# Editing a minibinder against competence protein ComEA

The binder covered a largely helical surface of competence protein ComEA from an Acidobacteriota bacterium, where aromatic and aliphatic side chains lay among acidic ones and led into a loop. Both the structures and the binding outcomes described here were computed, and neither was measured.

Target sequence: MAANGAQGTDEEWNQILEYLDKNYSLIPVNKGDAKQLASTLDVSAATAEAIVKYRDEHGSFTAIDDLKKVPGLDPATVDARRDRFVF

Starting minibinder, 73 residues: SRFLRNALKRLVSLYKSGEISKEEGERRFLDIMREASRIAAERDERNYYRMNPEQAEEAFEYILNVLKVRRSQ

The predicted pose of the binder on its target:
């Protein structure tokens, strides 16, 4: 169980790595796959898939305003993370 | 992220055993995060981390709390 691990459980380490991605990772909107976007942007898998689908259909993102066009991606989420995006 | 997980596990072990102070742990943690970013760059991946020393202190404390590791005093 979780309390038995001297070095922490896999679940605890997954929590740690997700925390680091959520708070300190840059967000690679053009190169990231859906899994990476979900973790770094801290959005649902469905929202991350919508981002990938949008860029596949419309071309690479070039600015914050392009991200605000993605269906299902809250513009407030985009604004809150604006300093972490990598195009 | 195999490098990052393994390096952080070793760092926490050194801190938990009392071999390094919390300040030394924070410094090494920041070094590890920077090395993980360099390795990601070598793989032509843009998965890297940006943090300053104050953020490293906060993040290291979070890690210790998740793992329920006592502070070395």
């Amino acid at each position: 169980m979780a309390a038995n691990g001297a070095q922490g459980t896999d679940e605890e380490w997954n929590q740690i790595l997700e925390y680091l991605d959520k708070n300190y990772s840059l967000i690679p909107v053009n190169k990231g796959d859906a899994k990476q976007l979900a973790s770094t942007l801290d959005v649902s898998a469905a929202t991350a898939e919508a981002i990938v689908k949008y860029r596949d259909e419309h071309g690479s993102f070039t600015a914050i305003d392009d991200l605000k066009k993605v269906p299902g991606l809250d513009p407030a989420t985009v604004d809150a993370r604006r300093d972490r995006f990598v195009f | 992220s195999r490098f990052l997980r393994n390096a952080l596990k070793r760092l926490v072990s050194l801190y938990k055993s009392g071999e390094i102070s919390k300040e030394e742990g924070e410094r090494r943690f920041l070094d590890i995060m920077r090395e993980a970013s360099r390795i990601a760059a070598e793989r032509d991946e843009r998965n890297y981390y940006r943090m300053n020393p104050e953020q490293a202190e906060e993040a290291f404390e979070y890690i210790l709390n998740v793992l329920k590791v006592r502070r070395s005093q």

The binder's first helix rested on target W13 and L17, its second reached target L20, and its third ran from target E12 to Y24. The loop before the third helix formed backbone hydrogen bonds with target Y24 and L26. Each candidate was compared with the parent sequence, meaning the best design up to that point. All edits refer to the binder.

## The target helix and its adjoining loop

The first candidate, K9L, replaced a first-helix lysine that lay against target W13. It was predicted to be binding-neutral. Leucine kept that contact and reached target Q7, suggesting that it could stand in for the hydrocarbon portion of lysine.

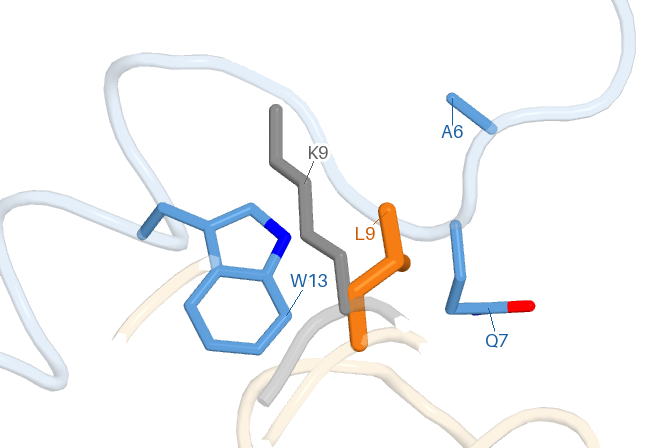
K9L beside target A6, Q7 and W13, with the old side chain gray, the new one orange and target residues blue. Each close-up shows one of several predicted models, with close polar atoms joined by dashes; a bond that most other predictions lack is treated as absent in the text.

K9R/M33V changed the same lysine and the second-helix methionine touching target L20. Incorporating the pair was not expected to alter affinity. Arginine contacted target A2, Q7 and W13, whereas the shorter valine had no steady partner. Either the methionine contact mattered little or the changes offset each other.

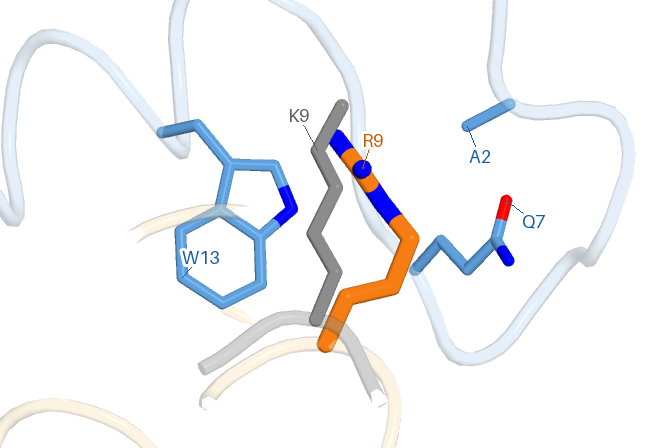
K9R with target A2, Q7 and W13.

Y49F/Q55A altered two residues on target Y24, of which the loop tyrosine also touched target L20 and S25 and hydrogen-bonded to D21. In this variant, modelled binding was as strong as in the parent sequence. The packing survived without the hydrogen bond, so the tyrosine hydroxyl appeared dispensable.

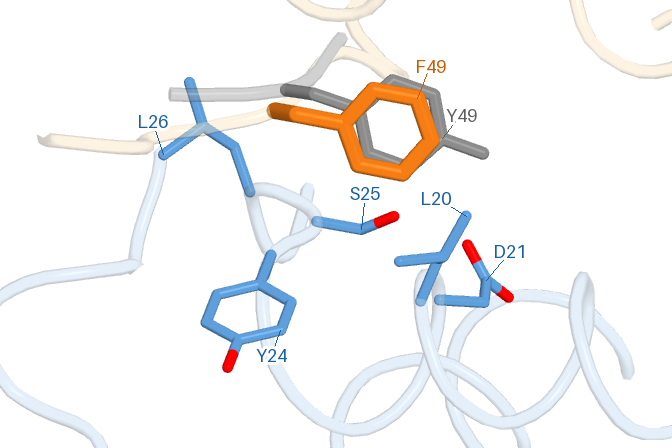
Y49F among target L20, D21, Y24, S25 and L26.

R46T/V69I replaced a loop arginine lying against target K31 and a valine near the C-terminus that had no steady target contact. Under these edits, predicted affinity went up, and the candidate became the parent sequence. Threonine touched target P28 and K31 and hydrogen-bonded to Q36 through both backbone and side chain. Binder I69, V12 and K16 all met target Q7, with K16 forming a hydrogen bond. Removing a positive charge beside a lysine may have helped, as may the larger isoleucine, but neither edit was tested alone.

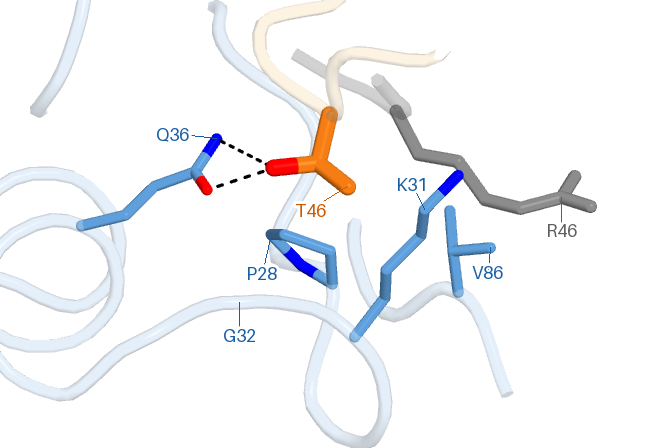
R46T near target P28, K31 and Q36.

## The helical face from target Q7 to Y24

D44G/Y62A removed a loop salt bridge to target K31 and a third-helix tyrosine that touched target Y19 and hydrogen-bonded to Q15. The pair was computed to be neutral for binding. Both polar links disappeared while alanine still met target Y19. Such links may contribute little where water competes for them.

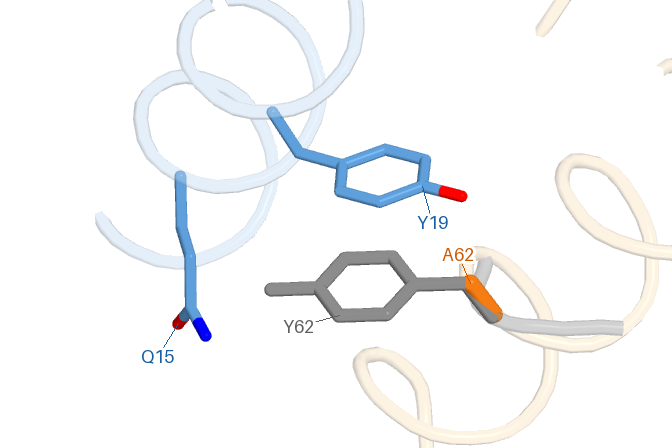
Y62A with target Q15 and Y19.

V12P/A59L changed a first-helix valine on target Q7 and a third-helix alanine against target Y19 and Y24. Incorporating both was predicted to reduce affinity. Proline touched target W13, leucine added target L20, and binder K16 lost its hydrogen bond to target Q7. Proline, which lacks a backbone amide hydrogen, may have disturbed its helix, or leucine may have crowded a site suited to alanine. The two effects could not be separated.

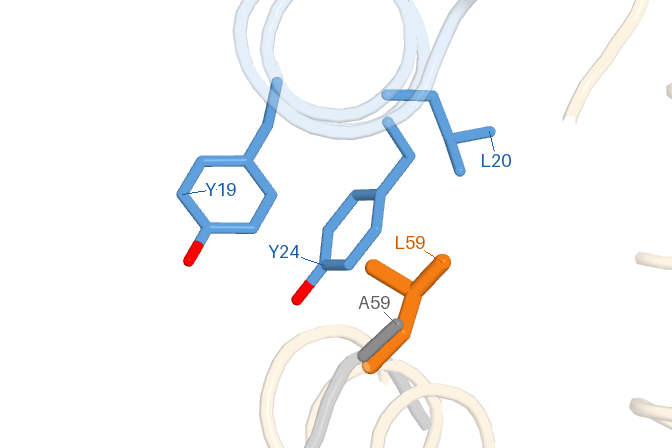
A59L against target Y19, L20 and Y24.

L67M exchanged a third-helix leucine contacting target Q7, W13 and I16. The variant was expected to bind as strongly as the parent sequence. Methionine retained all three partners, consistent with its similar size and nonpolar character, although binder K68 lost its salt bridge to target E12.

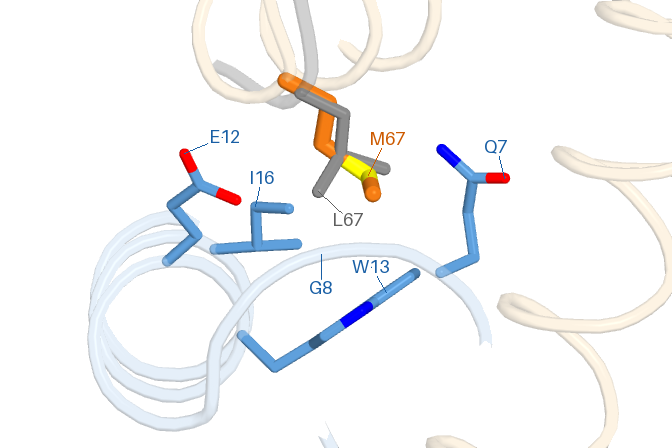
L67M with target Q7, G8, E12, W13 and I16.

L8F enlarged a first-helix leucine resting on target W13. Under this edit, computed affinity held steady. The ring also reached target L20, but binder R5 left target L17 and binder V12 left target Q7, so packing was perhaps only redistributed.

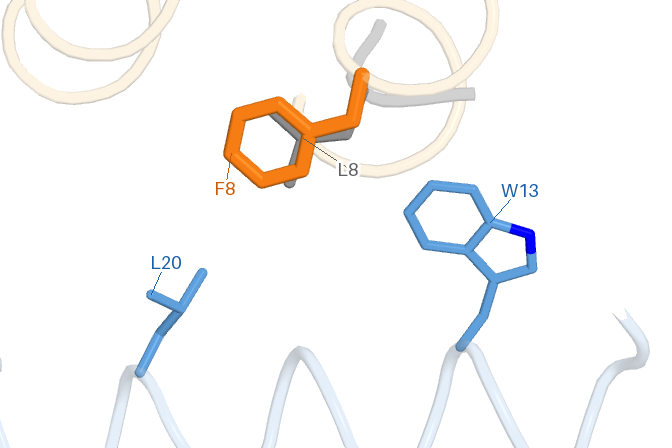
L8F beside target W13 and L20.

K16Y/V66Q replaced the first-helix lysine bonded to target Q7 and a third-helix valine touching target E12, Q15 and I16. The combination was binding-neutral in the prediction. Tyrosine lay against target Q7 without the hydrogen bond, and glutamine kept only target I16. The remaining packing apparently sufficed.

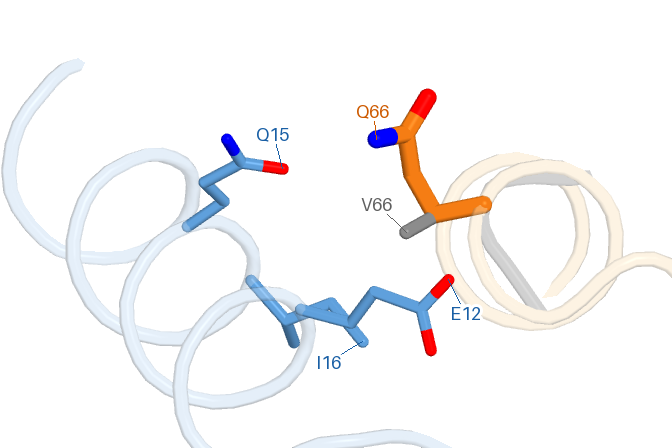
V66Q with target E12, Q15 and I16.

L8M returned to the leucine on target W13. Introducing methionine was not predicted to change affinity. Its flexible chain added target I16 and L20, while binder R5 again left target L17. As with phenylalanine, a longer reach seemed to offer no net advantage.

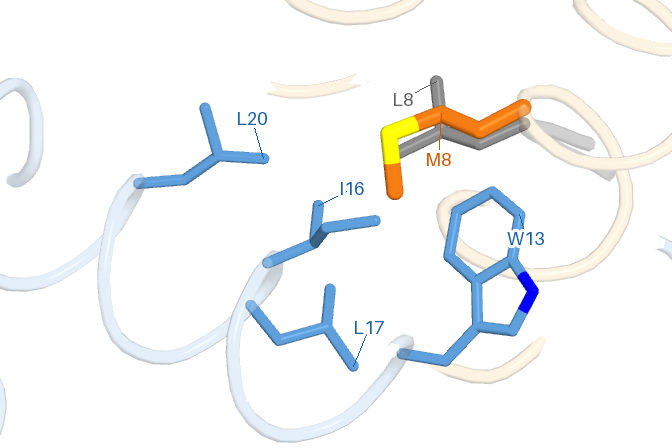
L8M among target W13, I16, L17 and L20.

Y62F removed the hydroxyl from the tyrosine that bonded to target Q15 and leaned on Y19. In this variant, the modelled association matched that of the parent sequence. Only the target Y19 contact remained, as with alanine earlier, reinforcing the inference that the hydrogen bond contributed little.

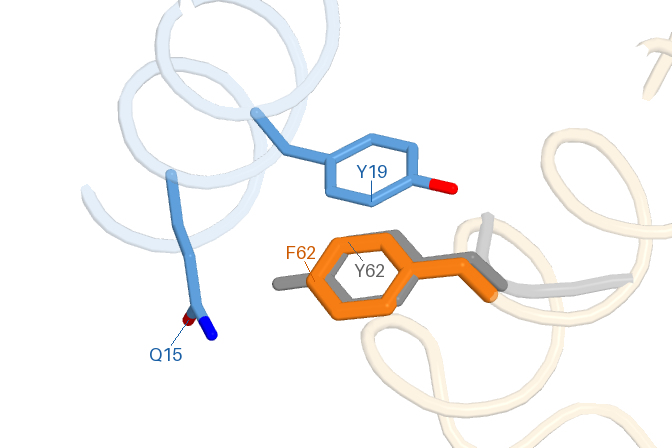
Y62F beside target Q15 and Y19.

## The binder's loop and third helix

Y49W/L67I changed the loop tyrosine on target L20, D21, Y24 and S25, together with the leucine on target Q7, W13 and I16. With both edits, predicted affinity stayed level. Tryptophan preserved the packing but not the bond to target D21, suggesting that several aromatic rings could serve here. Isoleucine touched only target Q7 and G8, and the contacts did not explain why its retreat from the nonpolar patch was tolerated.

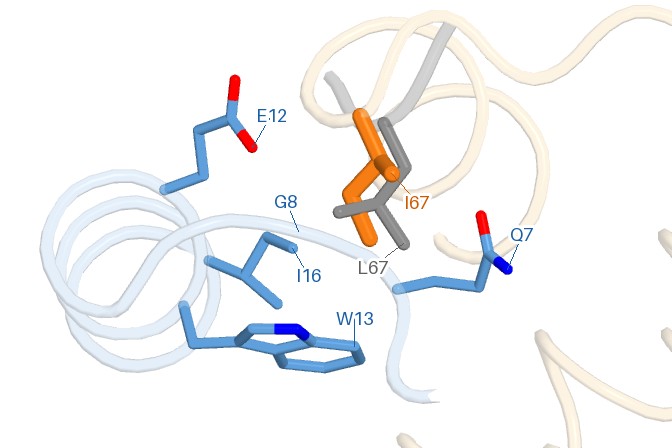
L67I with target Q7, G8, E12, W13 and I16.

R50E reversed the charge of a loop arginine that paired backbones with target Y24, touched L26 and hydrogen-bonded to the backbone of target D83. The reversal was predicted to be neutral. Glutamate retained the first two interactions, probably because neither required a particular charge.

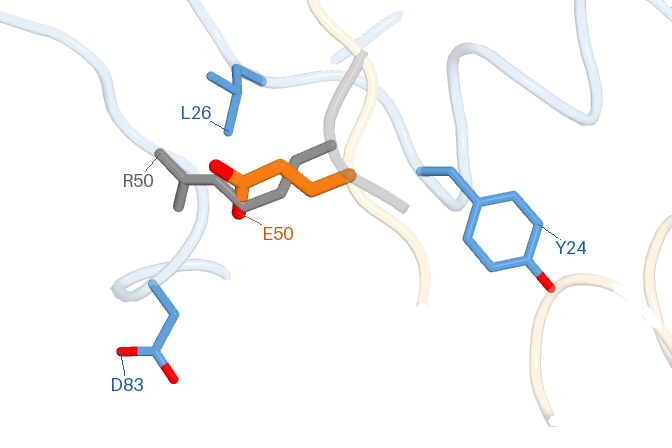
R50E near target Y24, L26 and D83.

D44E/V66Q lengthened the aspartate paired with target K31 and again replaced the valine on target E12, Q15 and I16. Incorporating them left computed affinity unaltered. Glutamate found no lasting partner, and glutamine held only target I16. As with glycine at binder position 44, the salt bridge seemed expendable.

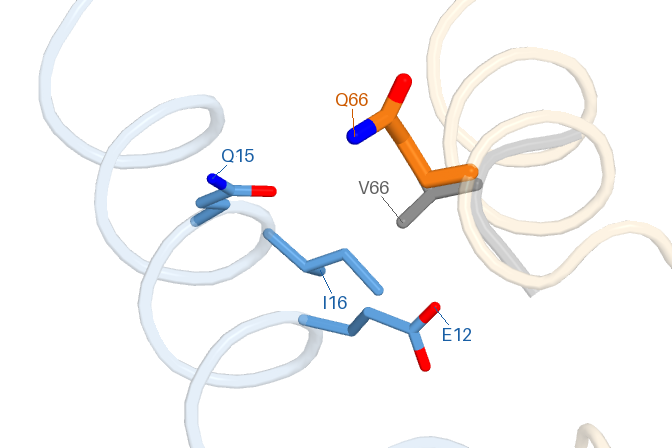
V66Q beside target E12, Q15 and I16.

V66L placed a larger nonpolar residue at that same site against target E12, Q15 and I16. The variant was predicted to hold the target as firmly as the parent sequence did. Leucine kept target E12 and I16, while binder Y62 and K68 lost their polar links. Every residue tried here touched target I16, which may account for the tolerance.

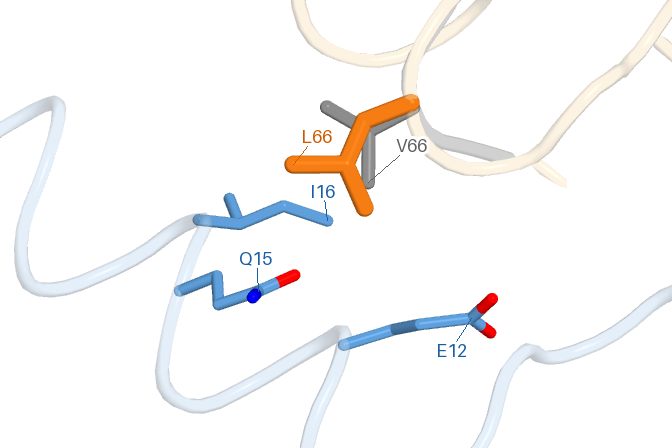
V66L with target E12, Q15 and I16.

Y48D replaced a loop tyrosine that lay against target L26 and shared a backbone hydrogen bond with it. Under Y48D, predicted affinity rose, and the edit was carried into the parent sequence. Aspartate preserved both interactions. The neighbouring binder N47 now hydrogen-bonded to target D21 and touched S25, while binder T46 lost its packing on target P28 and K31 and its backbone bond to Q36. The smaller residue may have let the loop settle differently, and its negative charge may have suited the region near target K31, although no salt bridge appeared.

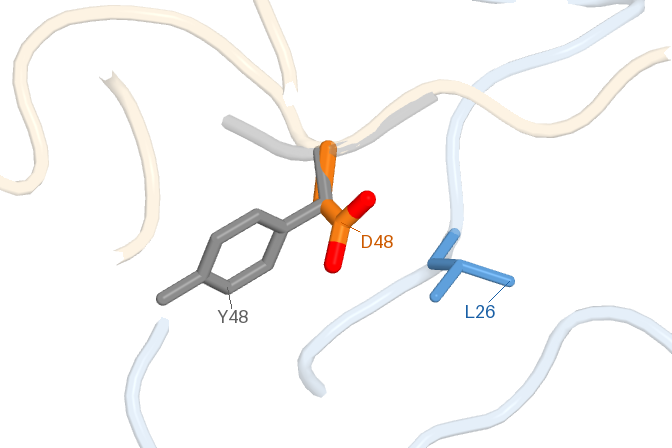
Y48D beside target L26.

E54A shortened a third-helix glutamate that had no persistent target contact. It was computed to be binding-neutral. Alanine made no contact either, as would be expected of a position outside the interface.

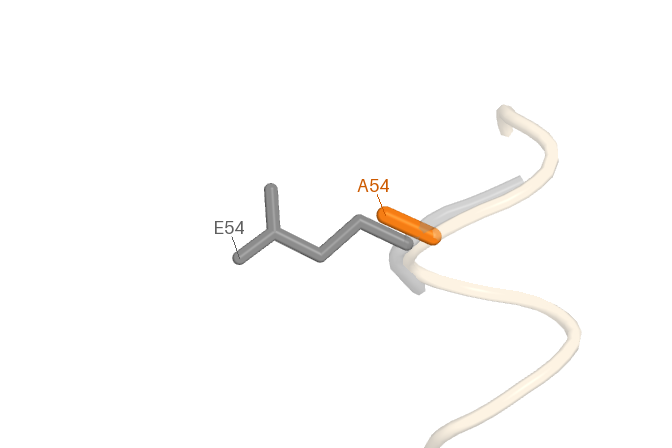
E54A, with no target residue close enough to be drawn.

## The interface as a whole

The best design carried R46T/Y48D/V69I and was predicted to bind far better than the starting minibinder.

Final sequence: SRFLRNALKRLVSLYKSGEISKEEGERRFLDIMREASRIAAERDETNDYRMNPEQAEEAFEYILNVLKIRRSQ

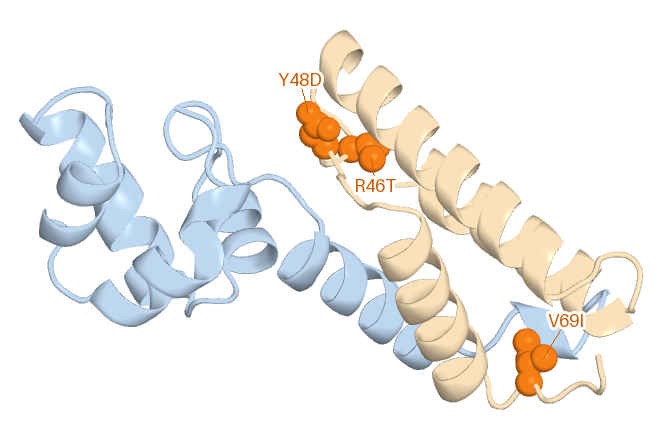
The final complex, with the target pale blue, the binder pale orange and side chains differing from the start as orange spheres.

In this confidently modelled interface, binder L4, R5, L8 and K9 covered target W13 and L17, and binder I63, V66 and L67 surrounded target I16. Binder Y49, M51, Q55 and A59 gathered around target Y24, beside the backbone pairing made by binder positions 48 and 50. Binder V12, K16 and I69 now met target A6 instead of Q7, and binder N47 had replaced T46 as the partner of target Q36, so these peripheral contacts seemed less fixed.

The predictions favored nonpolar coverage of the target helix combined with a loop paired to the target backbone. In that loop they preferred aspartate to tyrosine at binder position 48, and threonine at 46 when accompanied by isoleucine at 69. They accepted each aromatic residue tried at 49, either charge at 50 and several hydrophobic residues at 8 and 67. Extra bulk at 8 or 66 brought no predicted gain, and the polar side-chain links at 44, 49 and 62 appeared optional. The change to avoid was proline at 12, within the first helix, combined with leucine at 59 against the target's two tyrosines.